Target, a DUF2622 domain-containing protein from Morganellaceae: MSEYLVRVEIYDASIEDYEFLHNAMSGIGMYKSLHIQGLDLKALPDGTYFGASLLTAIALRDRVLAISRPLSSDEPSIFVAQVSDWASCLHSLN

Starting binder, an antibody Fv: VH: EVQLVQSGAEVKKPGESLKISCKGSGYTFTSYSIAWVRQMPGKGLEWMGMIDLYTSYIRYSPSFQGQVTISADKSITTAYLQWSSLKASDTAMYYCARETYDDSWIYDYWGQGTLVTVSS VL: DIVMTQTPLSSPVTLGQPASISCRSSQSRDPELLRRRLSWLQQRPGQPPRLLIYKASTRASGVPDRFSGSGAGTDFTLKISRVEAEDVGVYYCMQKAQKIPTFGGGTKVEIK

In silico complex, binder last:
Amino acid sequence: MSEYLVRVEIYDASIEDYEFLHNAMSGIGMYKSLHIQGLDLKALPDGTYFGASLLTAIALRDRVLAISRPLSSDEPSIFVAQVSDWASCLHSLN
Amino acid sequence: EVQLVQSGAEVKKPGESLKISCKGSGYTFTSYSIAWVRQMPGKGLEWMGMIDLYTSYIRYSPSFQGQVTISADKSITTAYLQWSSLKASDTAMYYCARETYDDSWIYDYWGQGTLVTVSS
Amino acid sequence: DIVMTQTPLSSPVTLGQPASISCRSSQSRDPELLRRRLSWLQQRPGQPPRLLIYKASTRASGVPDRFSGSGAGTDFTLKISRVEAEDVGVYYCMQKAQKIPTFGGGTKVEIK
């Protein structure tokens, strides 16, 4: 089980397209929010997802591409990084 | 080999419902999108909408939003186009087409077409 | 939506002579994307559409080299170097540079 940071950019997307994207990403364990040790839920920057997965980075990228491609007017821009350490300065979702 | 086989010609009256089909074979159906294209008699091609079979995401052209329903049954590798109440102006040839997965974003395979005739 | 305007509407051509078909986009907010998403389709009488050219200039598999595509910006051209009897039909350009693809109005190629 590895932790991943995923950055996804889709183009010419509506509010509904982004909502679909967020729901589909949560279905593969990638979330727009971050839970920190009893703190309020924190918002990741736009287009940024974090979570744990048994998939390799390549396999996770392929799943993210399959999810995001129909929502975009051009090829989505995707970056997947396995994370060994992280730090944040984020706004609360409340 | 990749094939898209559409259901046969239909003759209908105004107000009747209709569901036509596009069966894909020779490829992994759930890895692609299927689009529907209308061609009215003697006229050009009009994009109606699409379904992405991986995500089940559906998009309609604004001209067809609310006029038709696009759906699929993944278990029998079939996409559908459906009207709840046909009009005479729905008389046309209807094609399905598969969108490539790669960066070309093309319709590489087309069904043979389904002629729908709506007349009183 | 991007409107694709084709000219001419009809192109009667003598066998063995060239034909040239023009397609113009109503906008070019991203001309490189438009070029990458510009394709040409052939529809022979009584048949479904068939892909001829994609990415403005790349021939699809099995398409004879007498067909060529070119263009940039908002202006694209399909050329047939020597028209044959089997080339009779209607030719459409199509853009997929937006979420809603659009077709040109079509150009009928016929032998005179």
């Amino acid at each position: 089980m590895s932790e991943y940071l995923v950055r996804v950019e889709i183009y010419d997307a509506s509010i509904e397209d982004y909502e679909f994207l967020h729901n589909a990403m949560s279905g593969i364990g990638m979330y727009k929010s971050l839970h920190i040790q009893g703190l309020d839920l924190k918002a990741l920057p736009d287009g940024t997802y974090f979570g744990a997965s048994l998939l390799t980075a390549i396999a996770l990228r392929d799943r993210v591409l399959a999810i995001s491609r129909p929502l975009s007017s051009d090829e989505p821009s995707i970056f997947v990084a396995q994370v060994s350490d992280w730090a944040s300065c984020l706004h609360s979702l409340n | 080999e990749v094939q898209l086989v559409q259901s046969g010609a239909e003759v209908k009256k105004p107000g009747e419902s209709l569901k036509i089909s596009c069966k894909g074979s020779g490829y992994t159906f759930t890895s692609y999108s299927i689009a529907w294209v209308r061609q009215m008699p003697g006229k050009g091609l009009e994009w109606m909408g699409m379904i992405d079979l991986y995500t089940s995401y559906i998009r309609y052209s604004p001209s067809f939003q609310g006029q038709v329903t696009i759906s699929a049954d993944k278990s029998i590798t079939t996409a559908y186009l459906q009207w709840s109440s046909l009009k005479a102006s729905d008389t046309a040839m209807y094609y399905c087409a598969r969108e490539t997965y790669d960066d070309s974003w093309i319709y590489d395979y087309w069904g043979q077409g389904t002629l729908v005739t709506v007349s009183s | 939506d991007i409107v694709m305007t084709q000219t001419p509407l009809s192109s009667p051509v003598t066998l063995g002579q060239p034909a040239s078909i023009s397609c113009r986009s109503s906008q070019s907010r991203d001309p490189e994307l438009l070029r990458r998403r510009l394709s040409w389709l052939q529809q022979r009488p009584g048949q479904p559409p068939r892909l001829l050219i994609y990415k403005a200039s790349t021939r699809a598999s099995g398409v004879p080299d007498r067909f060529s595509g070119s263009g940039a910006g908002t202006d694209f051209t399909l050329k047939i170097s020597r028209v044959e009897a089997e080339d009779v039909g209607v030719y459409y350009c199509m853009q997929k540079a937006q979420k809603i693809p659009t077709f040109g109005g079509g150009t009928k190629v016929e032998i005179k």

The site spans helical target residues D17, F20 and several from R63 to L71, plus loop residues D12 to S14 and S72 to E75. Numbering is sequential along each chain. All structures and binding outcomes here are computed, and none is measured.

## Variant 1

Problem: Would you keep heavy-chain Y54W+W105Q or drop it?

Solution: Drop it; predicted binding suffers greatly. Heavy-chain Y54 originally meets target R63, A66 and I67, while heavy-chain W105 lies against target R69 and S73 to E75. The variant cannot be placed reliably, so neither substitution can be singled out.

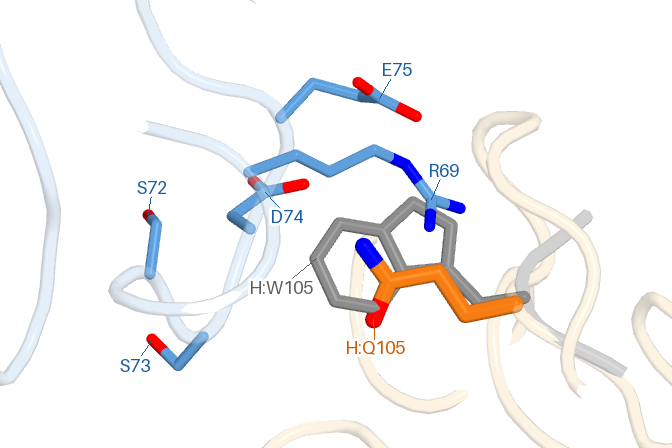
Heavy-chain W105Q overlaid on the earlier pose, with the old side chain gray, the new orange, and target R69 and S72 to E75 blue. Each close-up shows one of several predicted models, with close polar atoms joined by dashes; only those that persist from model to model count as bonds in the text.

## Variant 2

Problem: Does heavy-chain Y57F+S104G bind worse than the starting design?

Solution: No, it is predicted to bind far better, and both substitutions carry forward. Without its hydroxyl, heavy-chain 57 loses a hydrogen bond to target D17 but still touches hydrophobic F20 and L71. Heavy-chain 104 makes no lasting contact either way. Glycine may let its loop rearrange: heavy-chain Y101 settles against target R69 and P70, while heavy-chain E99, T100 and D102 release R69. Either substitution could account for the gain.

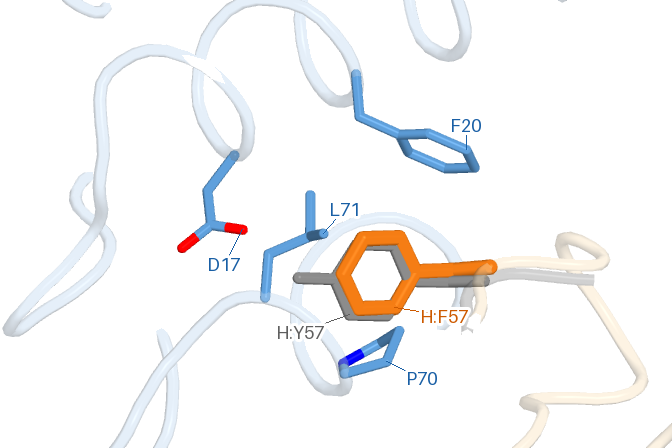
Heavy-chain Y57F with target D17, F20, P70 and L71.

## Variant 3

Problem: What's the verdict on heavy-chain Y54W+Y101E with light-chain L33K?

Solution: Unfavourable, with much weaker predicted binding. The replaced side chains rest on target A66, R69, P70 and D74. No dependable pose emerges to show what their replacements do.

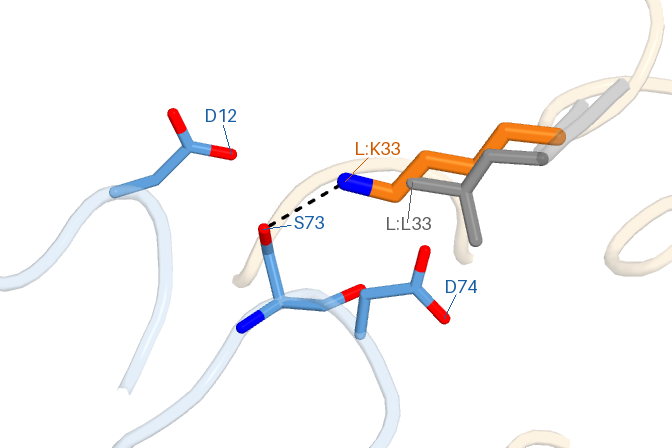
Light-chain L33K with target D12, S73 and D74.

## Variant 4

Problem: Is heavy-chain Y101W with light-chain R37K+A97G likely to make the binder stickier?

Solution: No, it is predicted to be less sticky. The larger heavy-chain W101 trades target P70 for L65, and light-chain 37 loses its salt bridge to target D74. Either change may contribute. Light-chain 97 only grazes target S73 in both designs.

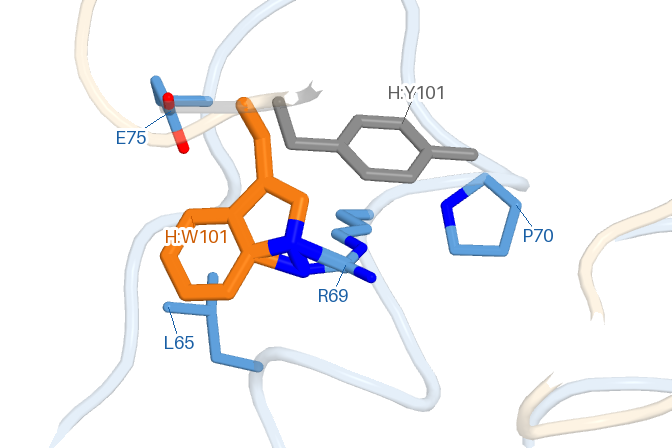
Heavy-chain Y101W with target L65, R69, P70 and E75.

## Variant 5

Problem: Does heavy-chain Y101I with light-chain K99A help or hurt?

Solution: It hurts predicted binding badly, leaving the pose uncertain. Light-chain K99 bonds to the target's D12 backbone and pairs with acidic D17, which alanine's methyl cannot do. The ring against target R69 and P70 disappears too.

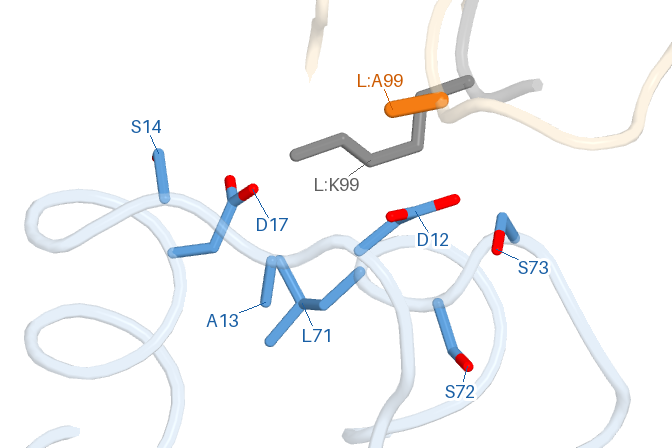
Light-chain K99A with target D12, D17 and S73.

## Variant 6

Problem: Is heavy-chain R59Y with light-chain L33K an upgrade over the best design so far?

Solution: No, it's a large predicted downgrade. Light-chain 33 stays on target D74 and adds bonds to D12 and S73, but heavy-chain 59 loses its salt bridge to target D17. That loss may outweigh the additions.

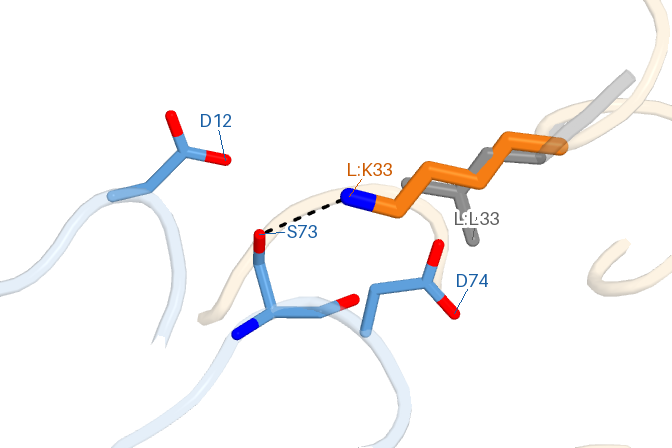
Light-chain L33K beside target D12, S73 and D74.

## Variant 7

Problem: Would you keep heavy-chain E99K with light-chain T58N+K96T?

Solution: Keep it; predicted binding improves, and all three substitutions carry forward. Before and after, only light-chain 96 even brushes the target, at S73, so direct contacts don't explain the gain. The effect may be indirect, since light-chain R37 gains a salt bridge to target E75.

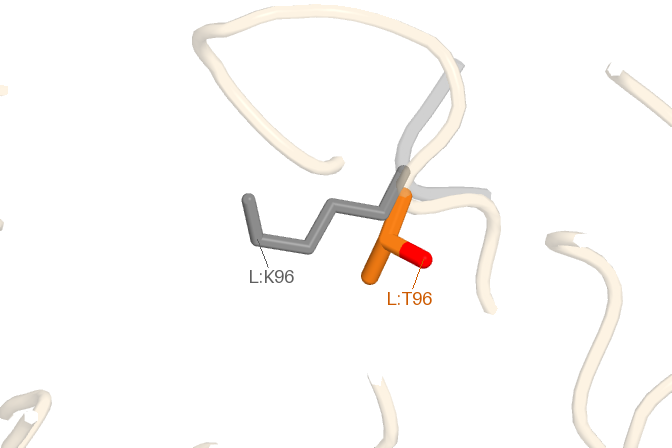
Light-chain K96T, with no target residue close enough to draw.

## Variant 8

Problem: Is heavy-chain T55L with light-chain K99T worse than the best design so far?

Solution: Yes, it is predicted to be far worse, with no trustworthy pose. Threonine lacks the reach and charge that light-chain K99 offers target D17. Leucine may also fit poorly where the smaller heavy-chain T55 meets target F20 and I67.

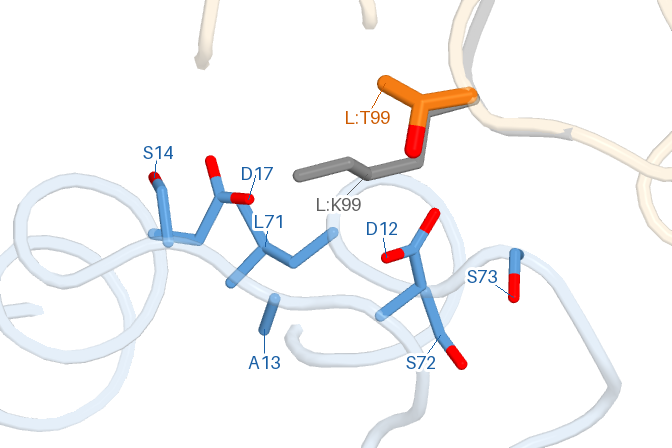
Light-chain K99T overlaid on the earlier pose, with target D12, D17 and S73.

## Variant 9

Problem: What's the verdict on heavy-chain T100D+Y101A with light-chain K99S?

Solution: Unfavourable, with far weaker computed binding. Heavy-chain T100 has no stable contact to lose, but the other substitutions remove the ring on target R69 and P70 and the charge facing D17. Those losses plausibly matter, though the new pose is unresolved.

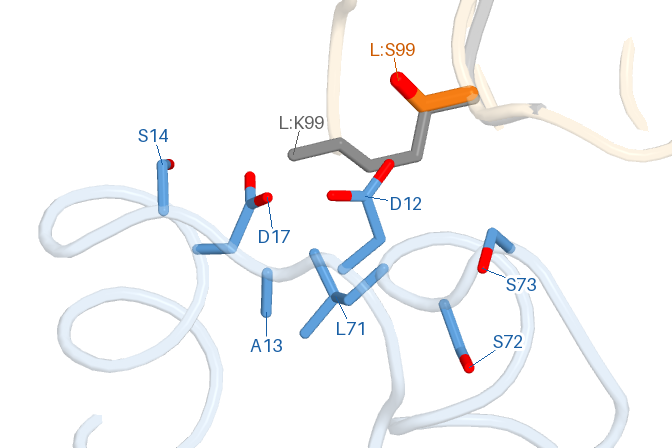
Light-chain K99S overlaid on the earlier pose, with target D12, D17 and S73.

## Variant 10

Problem: Is heavy-chain M50F with light-chain R37K likely to make the binder stickier?

Solution: Yes, it is predicted to be stickier, and both substitutions carry forward. Heavy-chain M50 hardly reaches target P70, whereas phenylalanine sits against it, joined by heavy-chain F57. Aromatic faces suit proline's ring, which may explain the gain, although neither substitution is tested alone. Light-chain K37 preserves the salt bridges to target D74 and E75.

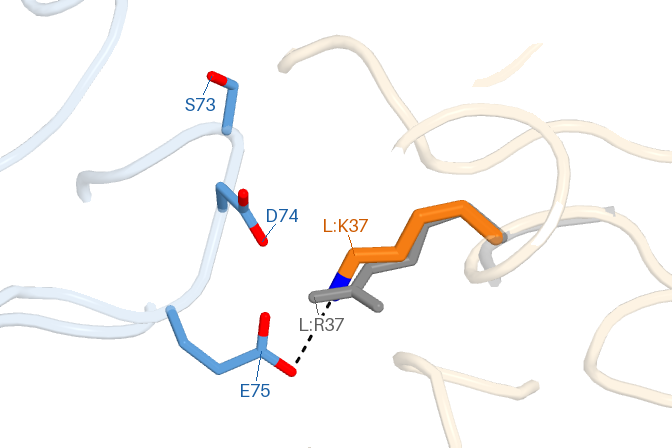
Light-chain R37K with target S73, D74 and E75.

## Variant 11

Problem: Does heavy-chain F50W+S56D with light-chain K37S help or hurt?

Solution: It hurts modelled binding severely. Light-chain 37 loses its salt bridges to target D74 and E75, suggesting that this acidic loop needs a positive partner. Heavy-chain W50 still touches target P70, but heavy-chain F57 no longer does. Heavy-chain 56 remains unengaged.

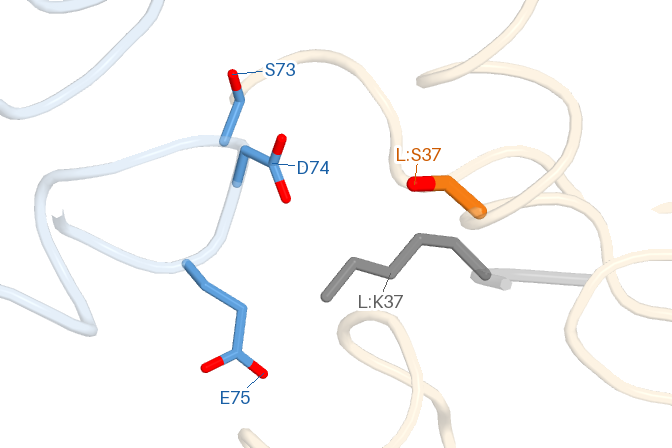
Light-chain K37S with target S73, D74 and E75.

## Variant 12

Problem: Is heavy-chain Y101E with light-chain K99S an upgrade?

Solution: No, it's a steep predicted downgrade, without a reliable pose. Glutamate could in principle pair with target R69, but any benefit seems too small to replace the tyrosine ring there and the lysine's bonds to target D12 and D17.

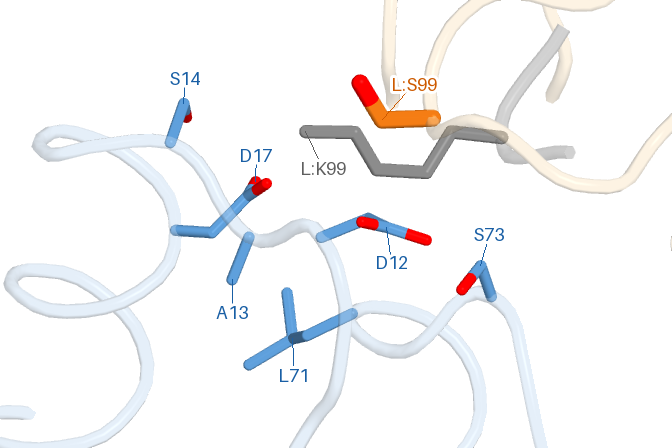
Light-chain K99S with target D12, D17 and S73.

## Variant 13

Problem: Would you keep heavy-chain D52V+R59Y or drop it?

Solution: Drop it; predicted binding falls sharply, and the pose is unclear. Beforehand, heavy-chain D52 touches target P70 and heavy-chain R59 pairs with target D17. As in variant 6, losing that charge pair is a plausible but unisolated cause.

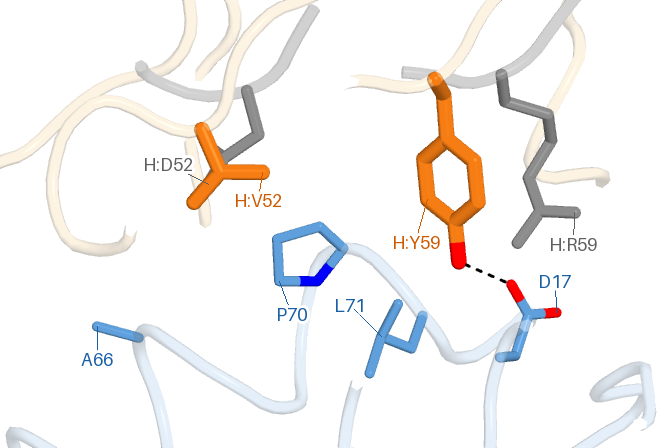
Heavy-chain D52V+R59Y with target D17, A66, P70 and L71.

## Variant 14

Problem: Is heavy-chain Y54E+Y101F worse than the best design so far?

Solution: Yes, predicted binding is far worse. Heavy-chain 54 still meets target A66, and heavy-chain 101 still meets target R69 and P70. Elsewhere, heavy-chain W105 slips off target S72 and light-chain K99 off target S73, but these shifts hardly explain so large a drop.

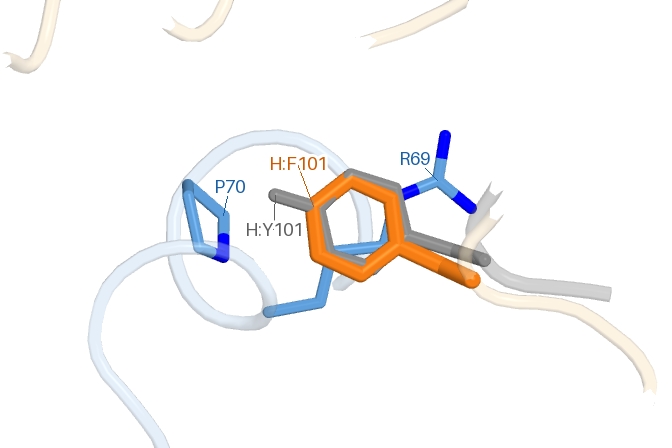
Heavy-chain Y101F with target R69 and P70.

## Variant 15

Problem: What's the verdict on heavy-chain T55L+F57L?

Solution: Unfavourable, with much weaker expected binding. Both leucines retain target F20. Heavy-chain 55 now reaches target P70, while heavy-chain F50 leaves it and heavy-chain 57 loses target L71. This patch appears to need the right shape as well as hydrophobicity.

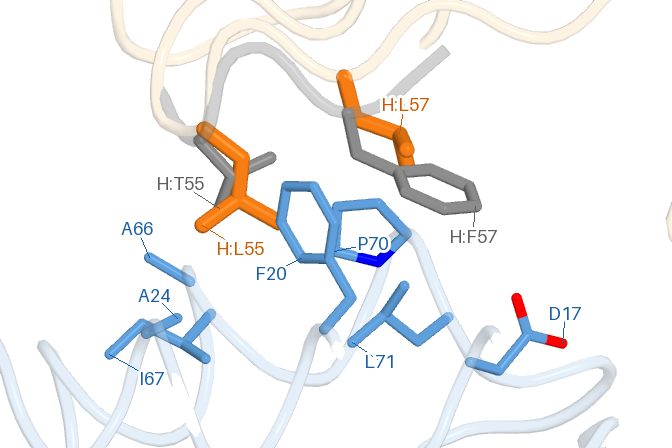
Heavy-chain T55L+F57L with target F20, I67, P70 and L71.

## Variant 16

Problem: Is heavy-chain F50L+F57L+W105R likely to make the binder stickier?

Solution: No, it is modelled as less sticky. Heavy-chain 50 loses target P70, though heavy-chain 57 keeps its partners. Heavy-chain R105 replaces tryptophan's broad packing with hydrogen bonds to the target backbone and a salt bridge to E75. These polar gains apparently fail to repay the lost aromatic surface.

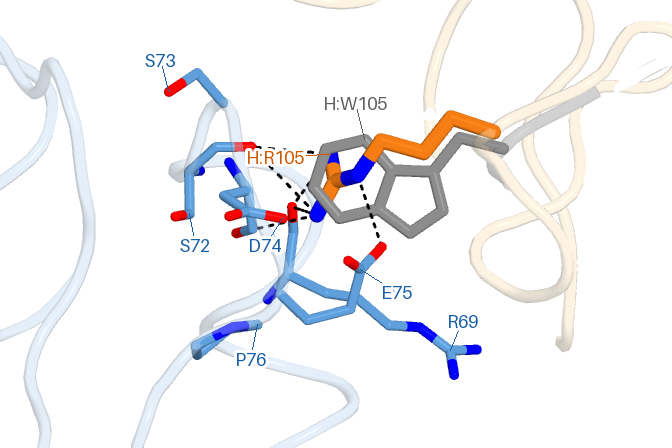
Heavy-chain W105R with target R69 and S72 to P76.

## Variant 17

Problem: Does heavy-chain Y101L+W105Y help or hurt?

Solution: It hurts predicted binding greatly. Heavy-chain 101 exchanges packing on target R69 and P70 for a backbone hydrogen bond to R69. Heavy-chain Y105 bonds to the target's R69 and S72 backbone but covers only S73, and light-chain R36 and K37 lose target E75. Smaller side chains seem to cover this stretch less well.

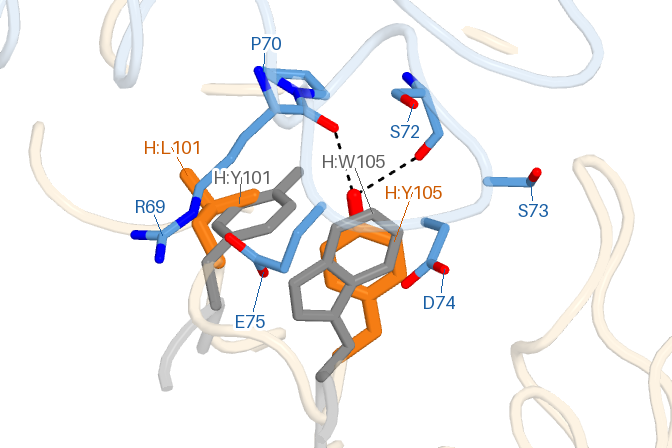
Heavy-chain Y101L+W105Y with target R69, P70 and S72 to E75.

## What the target wants

The best design is variant 10, predicted to bind far better than the start. It carries heavy-chain M50F+Y57F+E99K+S104G and light-chain R37K+T58N+K96T.

Final sequence: VH: EVQLVQSGAEVKKPGESLKISCKGSGYTFTSYSIAWVRQMPGKGLEWMGFIDLYTSFIRYSPSFQGQVTISADKSITTAYLQWSSLKASDTAMYYCARKTYDDGWIYDYWGQGTLVTVSS VL: DIVMTQTPLSSPVTLGQPASISCRSSQSRDPELLRRKLSWLQQRPGQPPRLLIYKASNRASGVPDRFSGSGAGTDFTLKISRVEAEDVGVYYCMQTAQKIPTFGGGTKVEIK

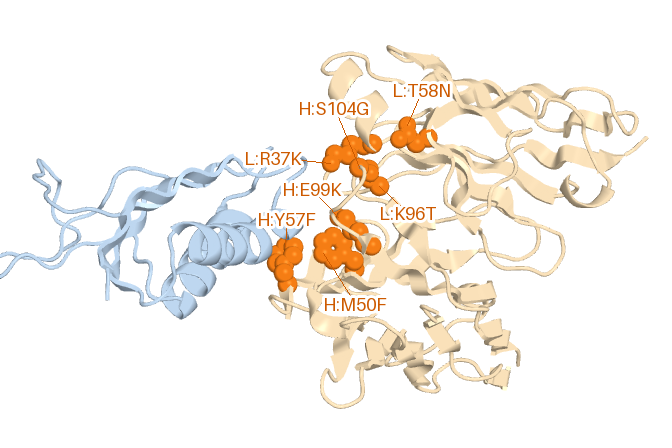
The final complex, with the target pale blue, the binder pale orange and side chains that differ from the start as orange spheres.

Substitutions always come in groups here, so preferences at single positions are inferences. On the target's hydrophobic patch of F20, A66, I67, P70 and L71, the predictions favor heavy-chain rings F50, Y54 and F57 alongside compact D52 and T55. They also favor heavy-chain Y101 over target R69 and P70, and the broad heavy-chain W105 along target S72 to E75.

Around this core, they favor long, positive side chains: heavy-chain R59 and light-chain K99 for target D17, and light-chain R36 and lysine or arginine at 37 for target D74 and E75, with light-chain L33 resting on target D74.

They argue against removing those charges, replacing heavy-chain Y54, Y101 or W105 even with another aromatic, or trading ring packing for extra polar bonds.